User: How can a small protein grip a surface where charged and polar side chains are interspersed with hydrophobic ones? Any polar group it buries needs a partner to replace water. My target is a DinB-like domain-containing protein from Bacillaceae, and I have a 75-residue minibinder.

Target: MYKLSIDLNEYLQLSERINQVVSDIPRDQLQWKKNETVWSITEVLTHLLDHAFVVNFRLREVLSGSSVQLPAFNQDEWIKGQYANEGNITELLETYRSVLQYNGQLLRRLKNDDWHKSGISPKNQEVTVEEIIQSFISHVYHHIKQIKRITDDFNISVQIERGNHE

Starting binder: MKRKMPEEEFRKEFREFVDKYAGFDVYLSPSDMENAVAAFLEEFNLDIEGDPESEEILKKVREEVAEEYEELRRR

In silico complex, binder last:
């Protein structure tokens, strides 16, 4: 007998986990970039919302029985095209929470057979609804770790600057 | 001192790690690649700083993975 490996409570808590990671970070630190090719925390947060839009679309394509290959997206071009580092973090986090809540209610309605429905990924692989959602959760946690690394890089840069003012 | 990883093991483990990291996406942004490298080194308890052999292995293997993702996009 097959058993779902998805923890829906984990999915539903993701937006709060993101909020907890960034809630105490000052605005100038949220926009700080180590260099031109590395995202700021604001850009990472924008990417999380972009990714949620794409995954929500992929999910609905699979559930509806579409045979079209599921979409990829060029995250760097999406971030650049949105001027993401100039965005409003409060509105972004509110939107992210709402998007996950809305999709989370859909996931709660799914029957066992729905979780086994599949489509063709951008990597040309068969992927189930279950795999799409598990990958989404893993992806968010990877970016939570990224935000923490950006914070560490920022603190190092401030320490170096303070040492130079002896 | 953290462990060192032979090139062929590094290639195999890094490729598998990045595939899980990217999930279904065929694009790896420069930021994604840097984050994936940092996450991989932490997960496998690898310290390559100041070791030219390990640094060269990482450079080689990450270029290989980046090219593989470019190939995926062309399909």
């Amino acid at each position: 007998m097959y058993k779902l490996s998805i923890d829906l409570n984990e999915y539903l808590q993701l937006s709060e986990r993101i909020n907890q990671v960034v809630s105490d970070i000052p605005r100038d630190q949220l926009q700080w970039k180590k260099n031109e090719t590395v995202w700021s925390i604001t850009e990472v947060l924008t990417h999380l919302l972009d990714h949620a839009f794409v995954v929500n679309f992929r999910l609905r394509e699979v559930l509806s029985g579409s045979s079209v290959q599921l979409p990829a997206f060029n995250q760097d071009e999406w971030i650049k095209g949105q001027y993401a580092n100039e965005g409003n973090i409060t509105e972004l986090l509110e939107t992210y929470r709402s998007v996950l809540q809305y999709n989370g209610q859909l996931l709660r309605r799914l029957k066992n057979d729905d979780w086994h429905k599949s489509g063709i990924s951008p990597k040309n692989q068969e992927v189930t609804v279950e795999e799409i959602i598990q990958s989404f959760i893993s992806h968010v946690y990877h970016h939570i770790k990224q935000i923490k690394r950006i914070t560490d890089d920022f603190n190092i840069s401030v320490q170096i600057e303070r040492g130079n003012h002896e | 001192m953290k462990r060192k990883m032979p090139e062929e093991e590094f290639r195999k483990e890094f490729r598998e790690f990045v595939d899980k990291y990217a999930g279904f996406d065929v694009y790896l942004s420069p930021s994604d690649m840097e984050n994936a490298v940092a996450a991989f080194l932490e997960e496998f308890n690898l310290d390559i700083e100041g070791d030219p052999e390990s640094e060269e292995i990482l450079k080689k293997v990450r270029e290989e993975v980046a090219e593989e993702y470019e190939e995926l996009r062309r399909r």

Advisor: It has to match both shape and chemistry. We can compare each mutant with the running best, on which it is built. Replacements are always in the binder, and the residues they touch belong to the target. All structures and changes in binding here are computed, not measured.

User: Take aspartate 25 to glutamate, serine 31 to asparagine and alanine 36 to valine. Asp25 forms a salt bridge with Arg58, Ser31 rests against Trp39, and Ala36 has no stable contact.

Advisor: The combination is predicted to be advantageous and becomes the running best. Glu25 keeps the bridge, Asn31 adds hydrogen bonds to Gln146 and the Trp39 backbone, and Val36 stays unengaged. The new bonds may help, but no single replacement can be credited.

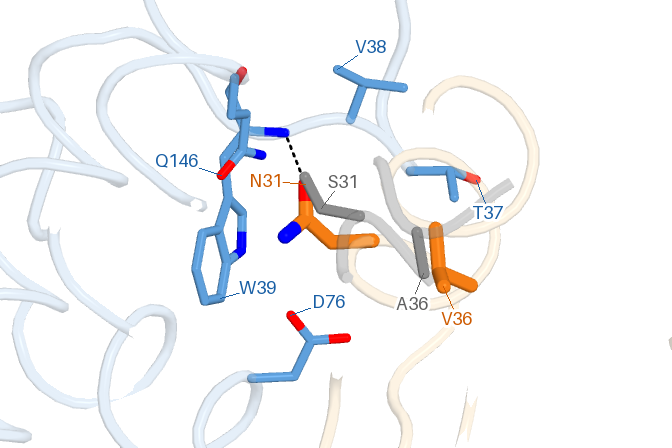
Serine 31 to asparagine and alanine 36 to valine, with old side chains gray, new ones orange, and target residues including Trp39 and Gln146 blue. In every panel, a dashed line is a polar contact in that particular model; the text counts only contacts that most of the models share.

User: What about phenylalanine 24 to tyrosine with arginine 75 to tyrosine? Phe24 lies against Ser121, Val127, Glu131, Ile132 and Ser135; binder Arg75 has no lasting partner.

Advisor: The modelled interface deteriorates. Tyr24 exchanges Glu131 and Ser135 for Arg58 and Pro122, while Tyr75 remains free. The added hydroxyl may shift the ring.

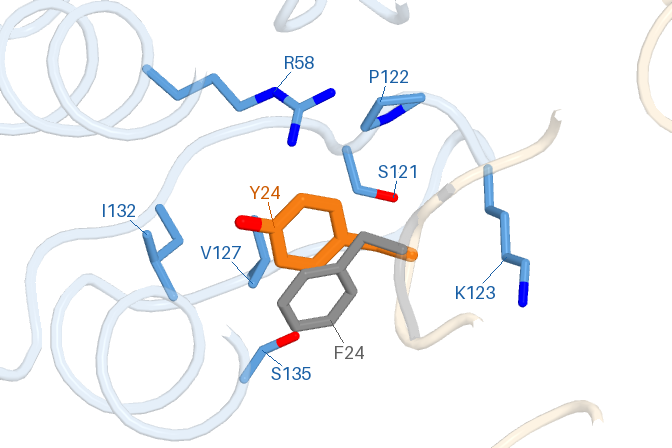
Phenylalanine 24 to tyrosine beside target Arg58, Pro122 and Val127.

User: And asparagine 31 to aspartate, glutamate 63 to lysine and arginine 75 to glutamine? Only Asn31 engages the target, at Trp39 and Gln146.

Advisor: This mutant is inferior by the score. Asp31 retains the Trp39 backbone bond and touches Val38, but loses Gln146, a plausible cost. The other two still make no stable contact.

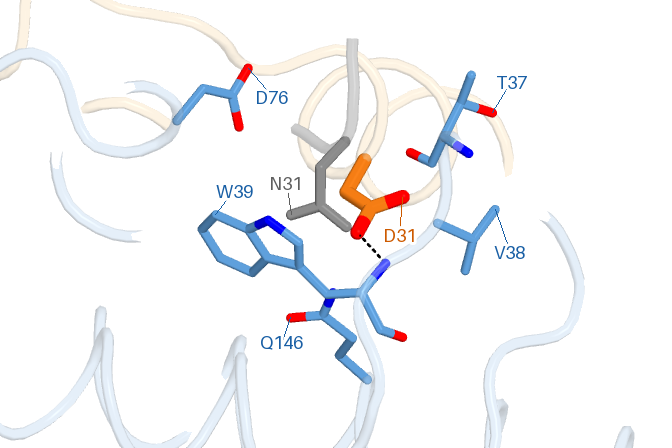
Asparagine 31 to aspartate near target Val38, Trp39 and Gln146.

User: Consider valine 26 to tyrosine with asparagine 31 to leucine. Val26 touches Pro122 and Lys123, and Asn31 has its two hydrogen bonds.

Advisor: Binding is predicted to weaken greatly. The binder cannot be placed reliably, so its contacts are unknown. Tyrosine may be too bulky, and leucine's side chain cannot hydrogen-bond.

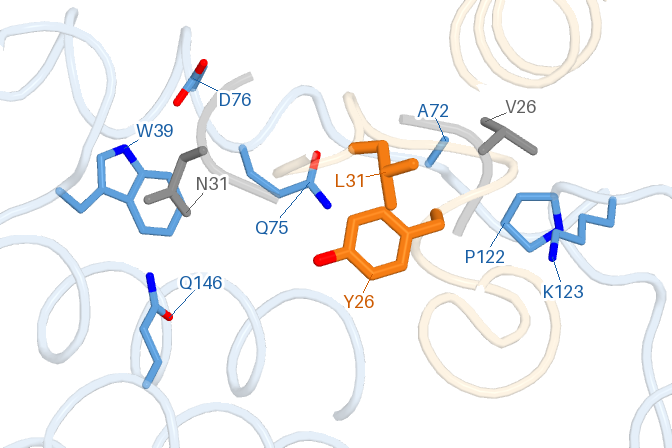
Valine 26 to tyrosine and asparagine 31 to leucine, overlaid on the earlier pose near target Pro122 and Trp39.

User: How about tyrosine 21 to histidine and valine 26 to glutamate? Tyr21 leans on His142, and Val26 on Pro122 and Lys123.

Advisor: They are predicted to be severely damaging. No dependable binding arrangement emerges. A charge at a nonpolar contact could be costly, as could the smaller ring.

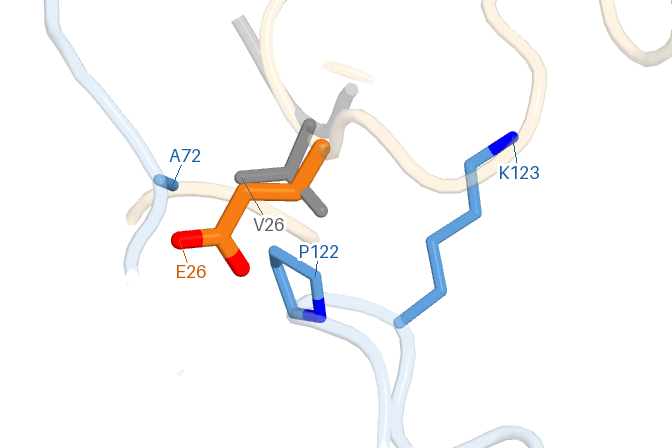
Valine 26 to glutamate with target Ala72, Pro122 and Lys123.

User: What of tyrosine 21 to leucine, tyrosine 27 to leucine and alanine 38 to glutamate? Tyr21 meets His142 and Ala38 meets Arg149. Tyr27 covers Ala72, Phe73 and Asn74, its backbone bonding to Gln75.

Advisor: The mutant is far inferior by the score. Its placement is uncertain, so the loss of two broad aromatic surfaces is only a possible explanation.

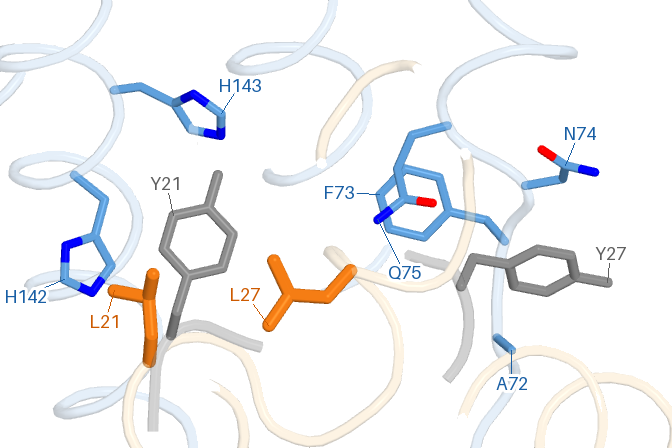
Tyrosine 21 to leucine and tyrosine 27 to leucine, overlaid on the earlier pose near target His142 and Phe73.

User: Take phenylalanine 24 to tryptophan, glutamate 34 to aspartate and leucine 72 to isoleucine. Phe24 occupies the Val127 patch, Glu34 touches Val38, and Leu72 touches Lys123.

Advisor: The modelled interface deteriorates sharply. Like tyrosine, Trp24 reaches Arg58 and leaves Glu131 and Ser135, suggesting that larger rings fit poorly. Asp34 and Ile72 also lose their contacts and may share the blame.

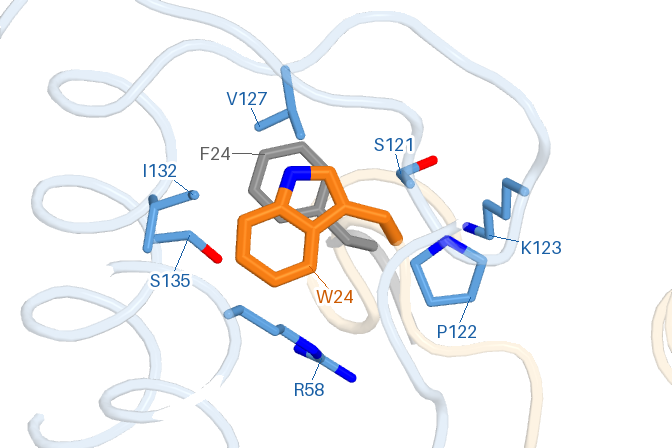
Phenylalanine 24 to tryptophan among target Arg58, Val127 and Ile132.

User: And alanine 22 to glutamate with glutamate 25 to methionine? Ala22 grazes Lys123, while Glu25 pairs with Arg58.

Advisor: This is predicted to weaken binding substantially. Glu22 hydrogen-bonds to His47, Gln75, His139 and His143, but Met25 trades the salt bridge for a backbone bond to Lys123, which binder Gly23 releases. Binder Phe24 also shifts. The new bonds apparently cannot pay for the rearranged loop and lost charge pair.

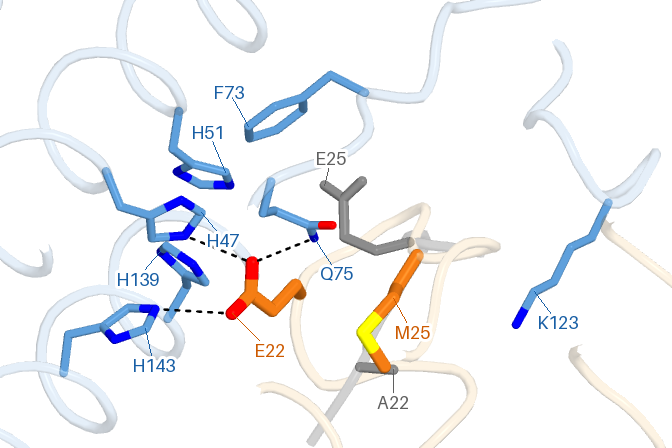
Alanine 22 to glutamate and glutamate 25 to methionine with target His47, Lys123, His139 and His143.

User: What about glutamate 25 to asparagine, at that Arg58 bridge, plus arginine 75 to threonine at the free end?

Advisor: The pair is predicted to be highly damaging. Asn25 bonds to target Gln75 instead, and Thr75 finds no partner. Both neutral replacements at 25 forfeit the bridge, which suggests that the charge matters.

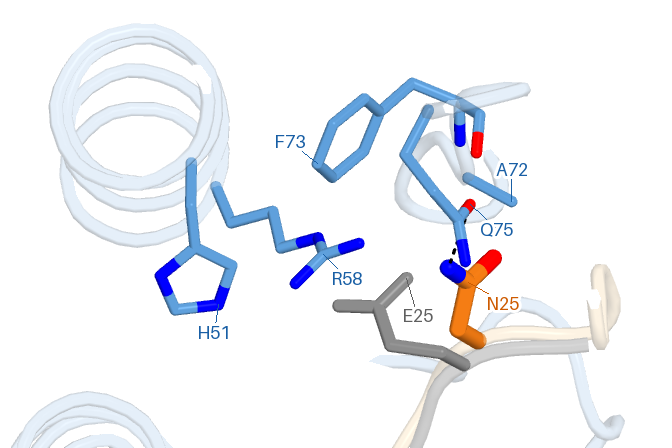
Glutamate 25 to asparagine near target Arg58 and Gln75.

User: Consider phenylalanine 24 to asparagine and tyrosine 69 to arginine. Phe24 covers the Val127 patch; Tyr69 touches and hydrogen-bonds to Lys123.

Advisor: By the score, this is much inferior. Asn24 only skims the patch, and Arg69 puts a positive charge beside Lys123. Lost packing and repulsion probably both contribute.

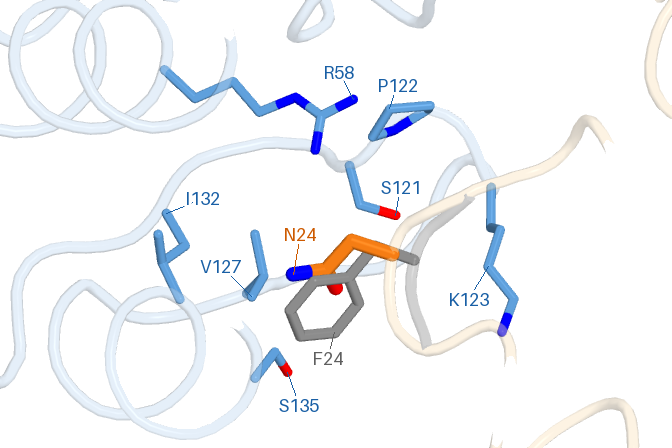
Phenylalanine 24 to asparagine beside target Ser121, Val127 and Ile132.

User: How do alanine 38 to glutamate and arginine 75 to glutamate fare? Ala38 sits against Arg149, and Arg75 is unpaired.

Advisor: They are predicted to weaken binding. Glu38 gains a salt bridge to Arg149 and Glu75 stays free, but binder Asn31 loses Gln146 and binder Glu34 loses Val38. Those losses may outweigh the new bridge.

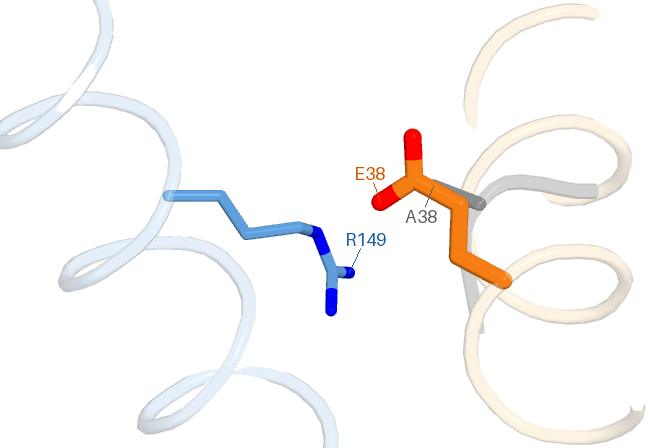
Alanine 38 to glutamate beside target Arg149.

User: And glycine 23 to isoleucine with glutamate 34 to alanine? The Gly23 backbone bonds to Lys123; Glu34 contacts Val38.

Advisor: The modelled interface deteriorates markedly. Ile23 touches Val127 but lacks the backbone bond, and binder Phe24 leaves Val127, Glu131 and Ser135. Ala34 has no stable contact. Isoleucine seems to displace the neighbouring ring.

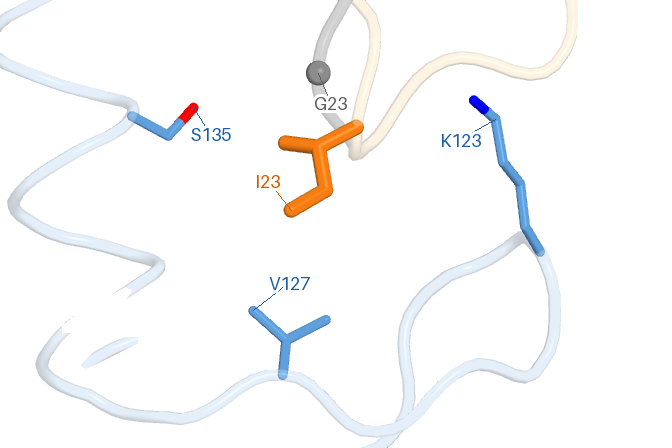
Glycine 23 to isoleucine with target Lys123, Val127 and Ser135.

User: Take valine 26 to leucine and asparagine 35 to serine. Val26 meets Pro122 and Lys123; Asn35 touches Gln146 and bonds to Arg149.

Advisor: This mutant is inferior by the score. Leu26 keeps both partners and adds Ala72, while Ser35 bonds to Gln146 and, through its backbone, Arg149. The contacts do not explain the decline.

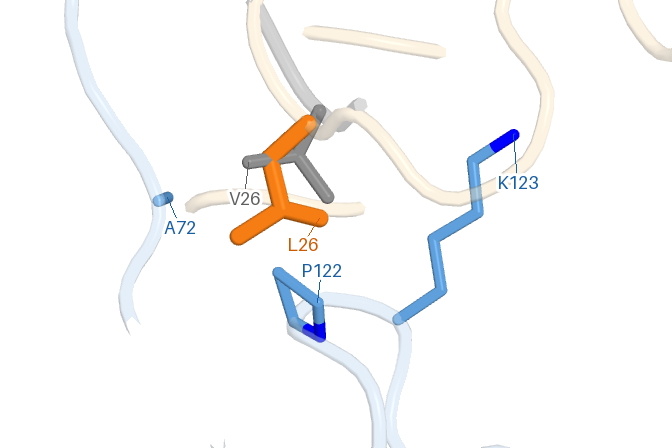
Valine 26 to leucine near target Ala72, Pro122 and Lys123.

User: What of valine 26 to tryptophan, at that same contact, with tyrosine 27 to leucine, where the tyrosine follows target residues 72 to 75?

Advisor: Predicted binding weakens drastically. As with the other mutants carrying an aromatic at 26 or leucine at 27, no trustworthy pose results. Crowding or lost ring packing could be responsible.

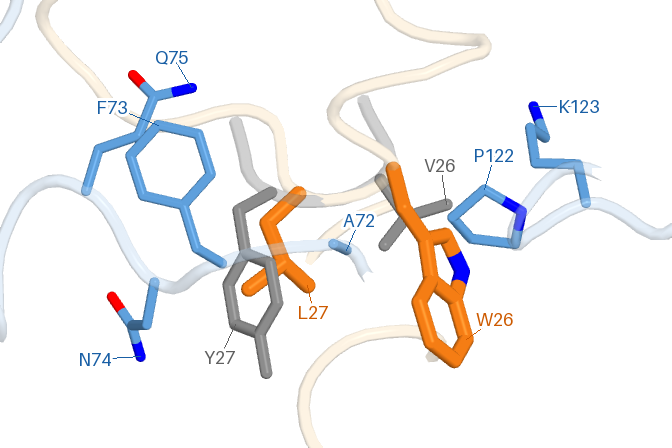
Valine 26 to tryptophan and tyrosine 27 to leucine with target Phe73 and Pro122.

User: How about glycine 23 to alanine and aspartate 32 to glutamine? Gly23 bonds to Lys123, and Asp32 now just brushes target Gln75.

Advisor: The combination is predicted to be damaging. Gln32 settles against Gln75, but Ala23 loses the backbone bond, and binder Glu25 and Val26 release Arg58 and Lys123 respectively. The loop may need glycine's small size or backbone freedom.

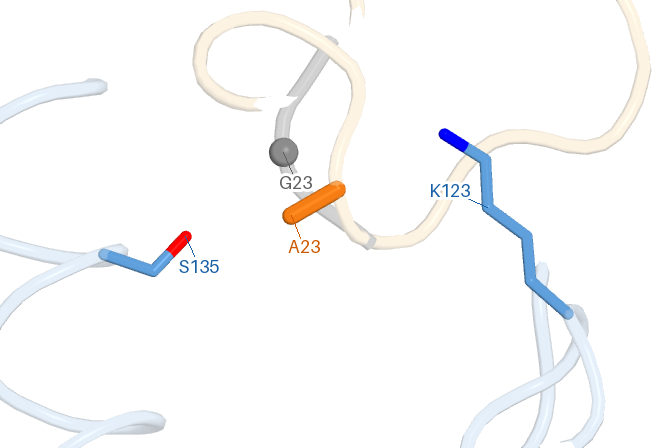
Glycine 23 to alanine near target Lys123 and Ser135.

User: Consider tyrosine 27 to phenylalanine with asparagine 31 to leucine. Tyr27 lines target residues 72 to 75; Asn31 bonds to Trp39 and Gln146.

Advisor: The modelled interface deteriorates greatly. Phe27 preserves the packing without the Gln75 bond, and Leu31 touches Val38 and Trp39 but makes neither hydrogen bond. Packing alone probably cannot replace these polar links.

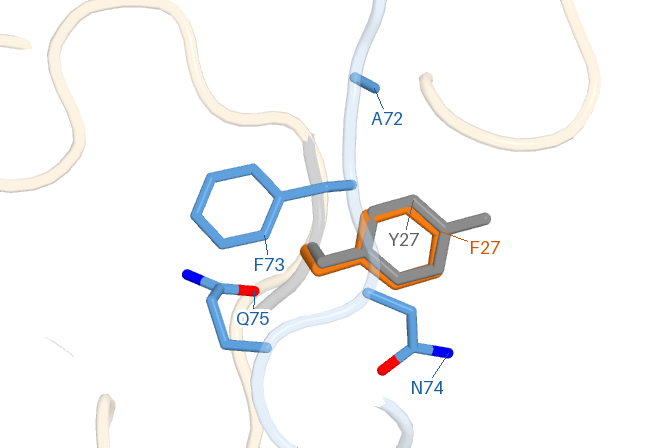
Tyrosine 27 to phenylalanine along target Ala72, Phe73, Asn74 and Gln75.

User: And asparagine 31 to serine, at those same two bonds, with arginine 75 to lysine at the unengaged end?

Advisor: This is predicted to strengthen binding and becomes the running best. Ser31 keeps both bonds and Lys75 stays free. Binder Ser29 gains contact with Trp39, and binder Asn35 bonds to the His142 backbone, although binder Glu34 leaves Val38. Serine may let the helix sit closer, but its effect is not isolated. Its return also suggests that the earlier gain did not require asparagine.

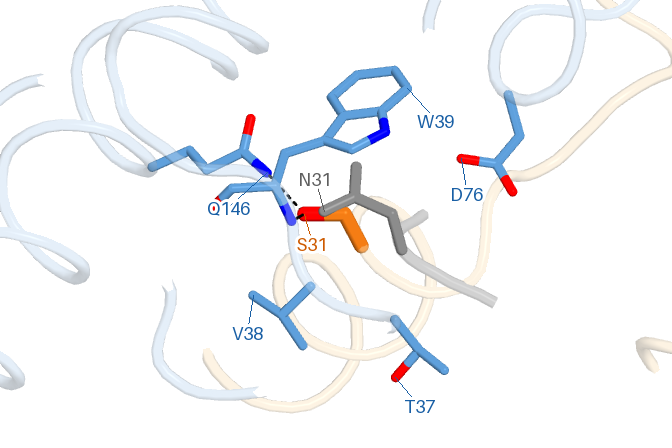
Asparagine 31 to serine beside target Trp39 and Gln146.

User: Which design is best overall?

Advisor: That mutant, which is far superior to the start by the score. It carries aspartate 25 to glutamate, alanine 36 to valine and arginine 75 to lysine. Only Glu25 steadily touches the target, so direct contacts do not fully explain the gain.

Final binder: MKRKMPEEEFRKEFREFVDKYAGFEVYLSPSDMENVVAAFLEEFNLDIEGDPESEEILKKVREEVAEEYEELRRK

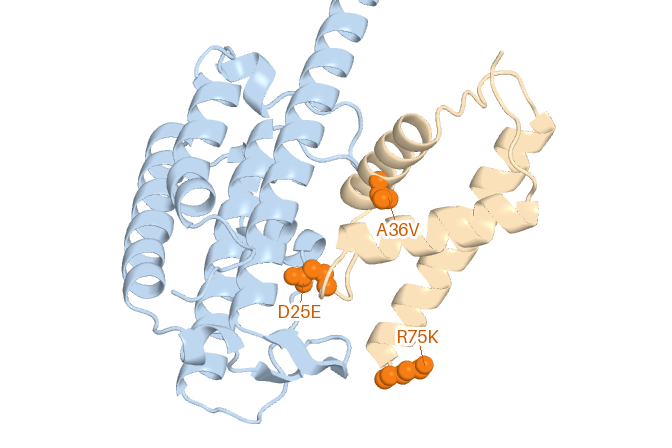
The final complex, with the target pale blue, the binder pale orange and side chains differing from the start as orange spheres.

User: What does this target want from a binder?

Advisor: The predictions favor a closely fitted binder loop: Gly23 bonding to Lys123, phenylalanine at 24 on the Val127 patch, glutamate at 25 facing Arg58, compact valine at 26 against Pro122, and tyrosine at 27 along Phe73. In the following helix, they favor small, polar Ser31 bonding to Trp39 and Gln146, with Asn35, Ala38 and Glu42 around target Arg149. Binder Tyr21 and Tyr69 add contacts to His142 and Lys123 respectively.

Because replacements come in groups, these preferences are inferences. The predictions argue against adding a side chain at 23, resizing 24, neutralizing 25, enlarging 26, putting leucine at 27 or 31, or placing positive charge beside target Lys123. They favor preserving the loop's fit and the helix's hydrogen bonds over adding contacts at their expense.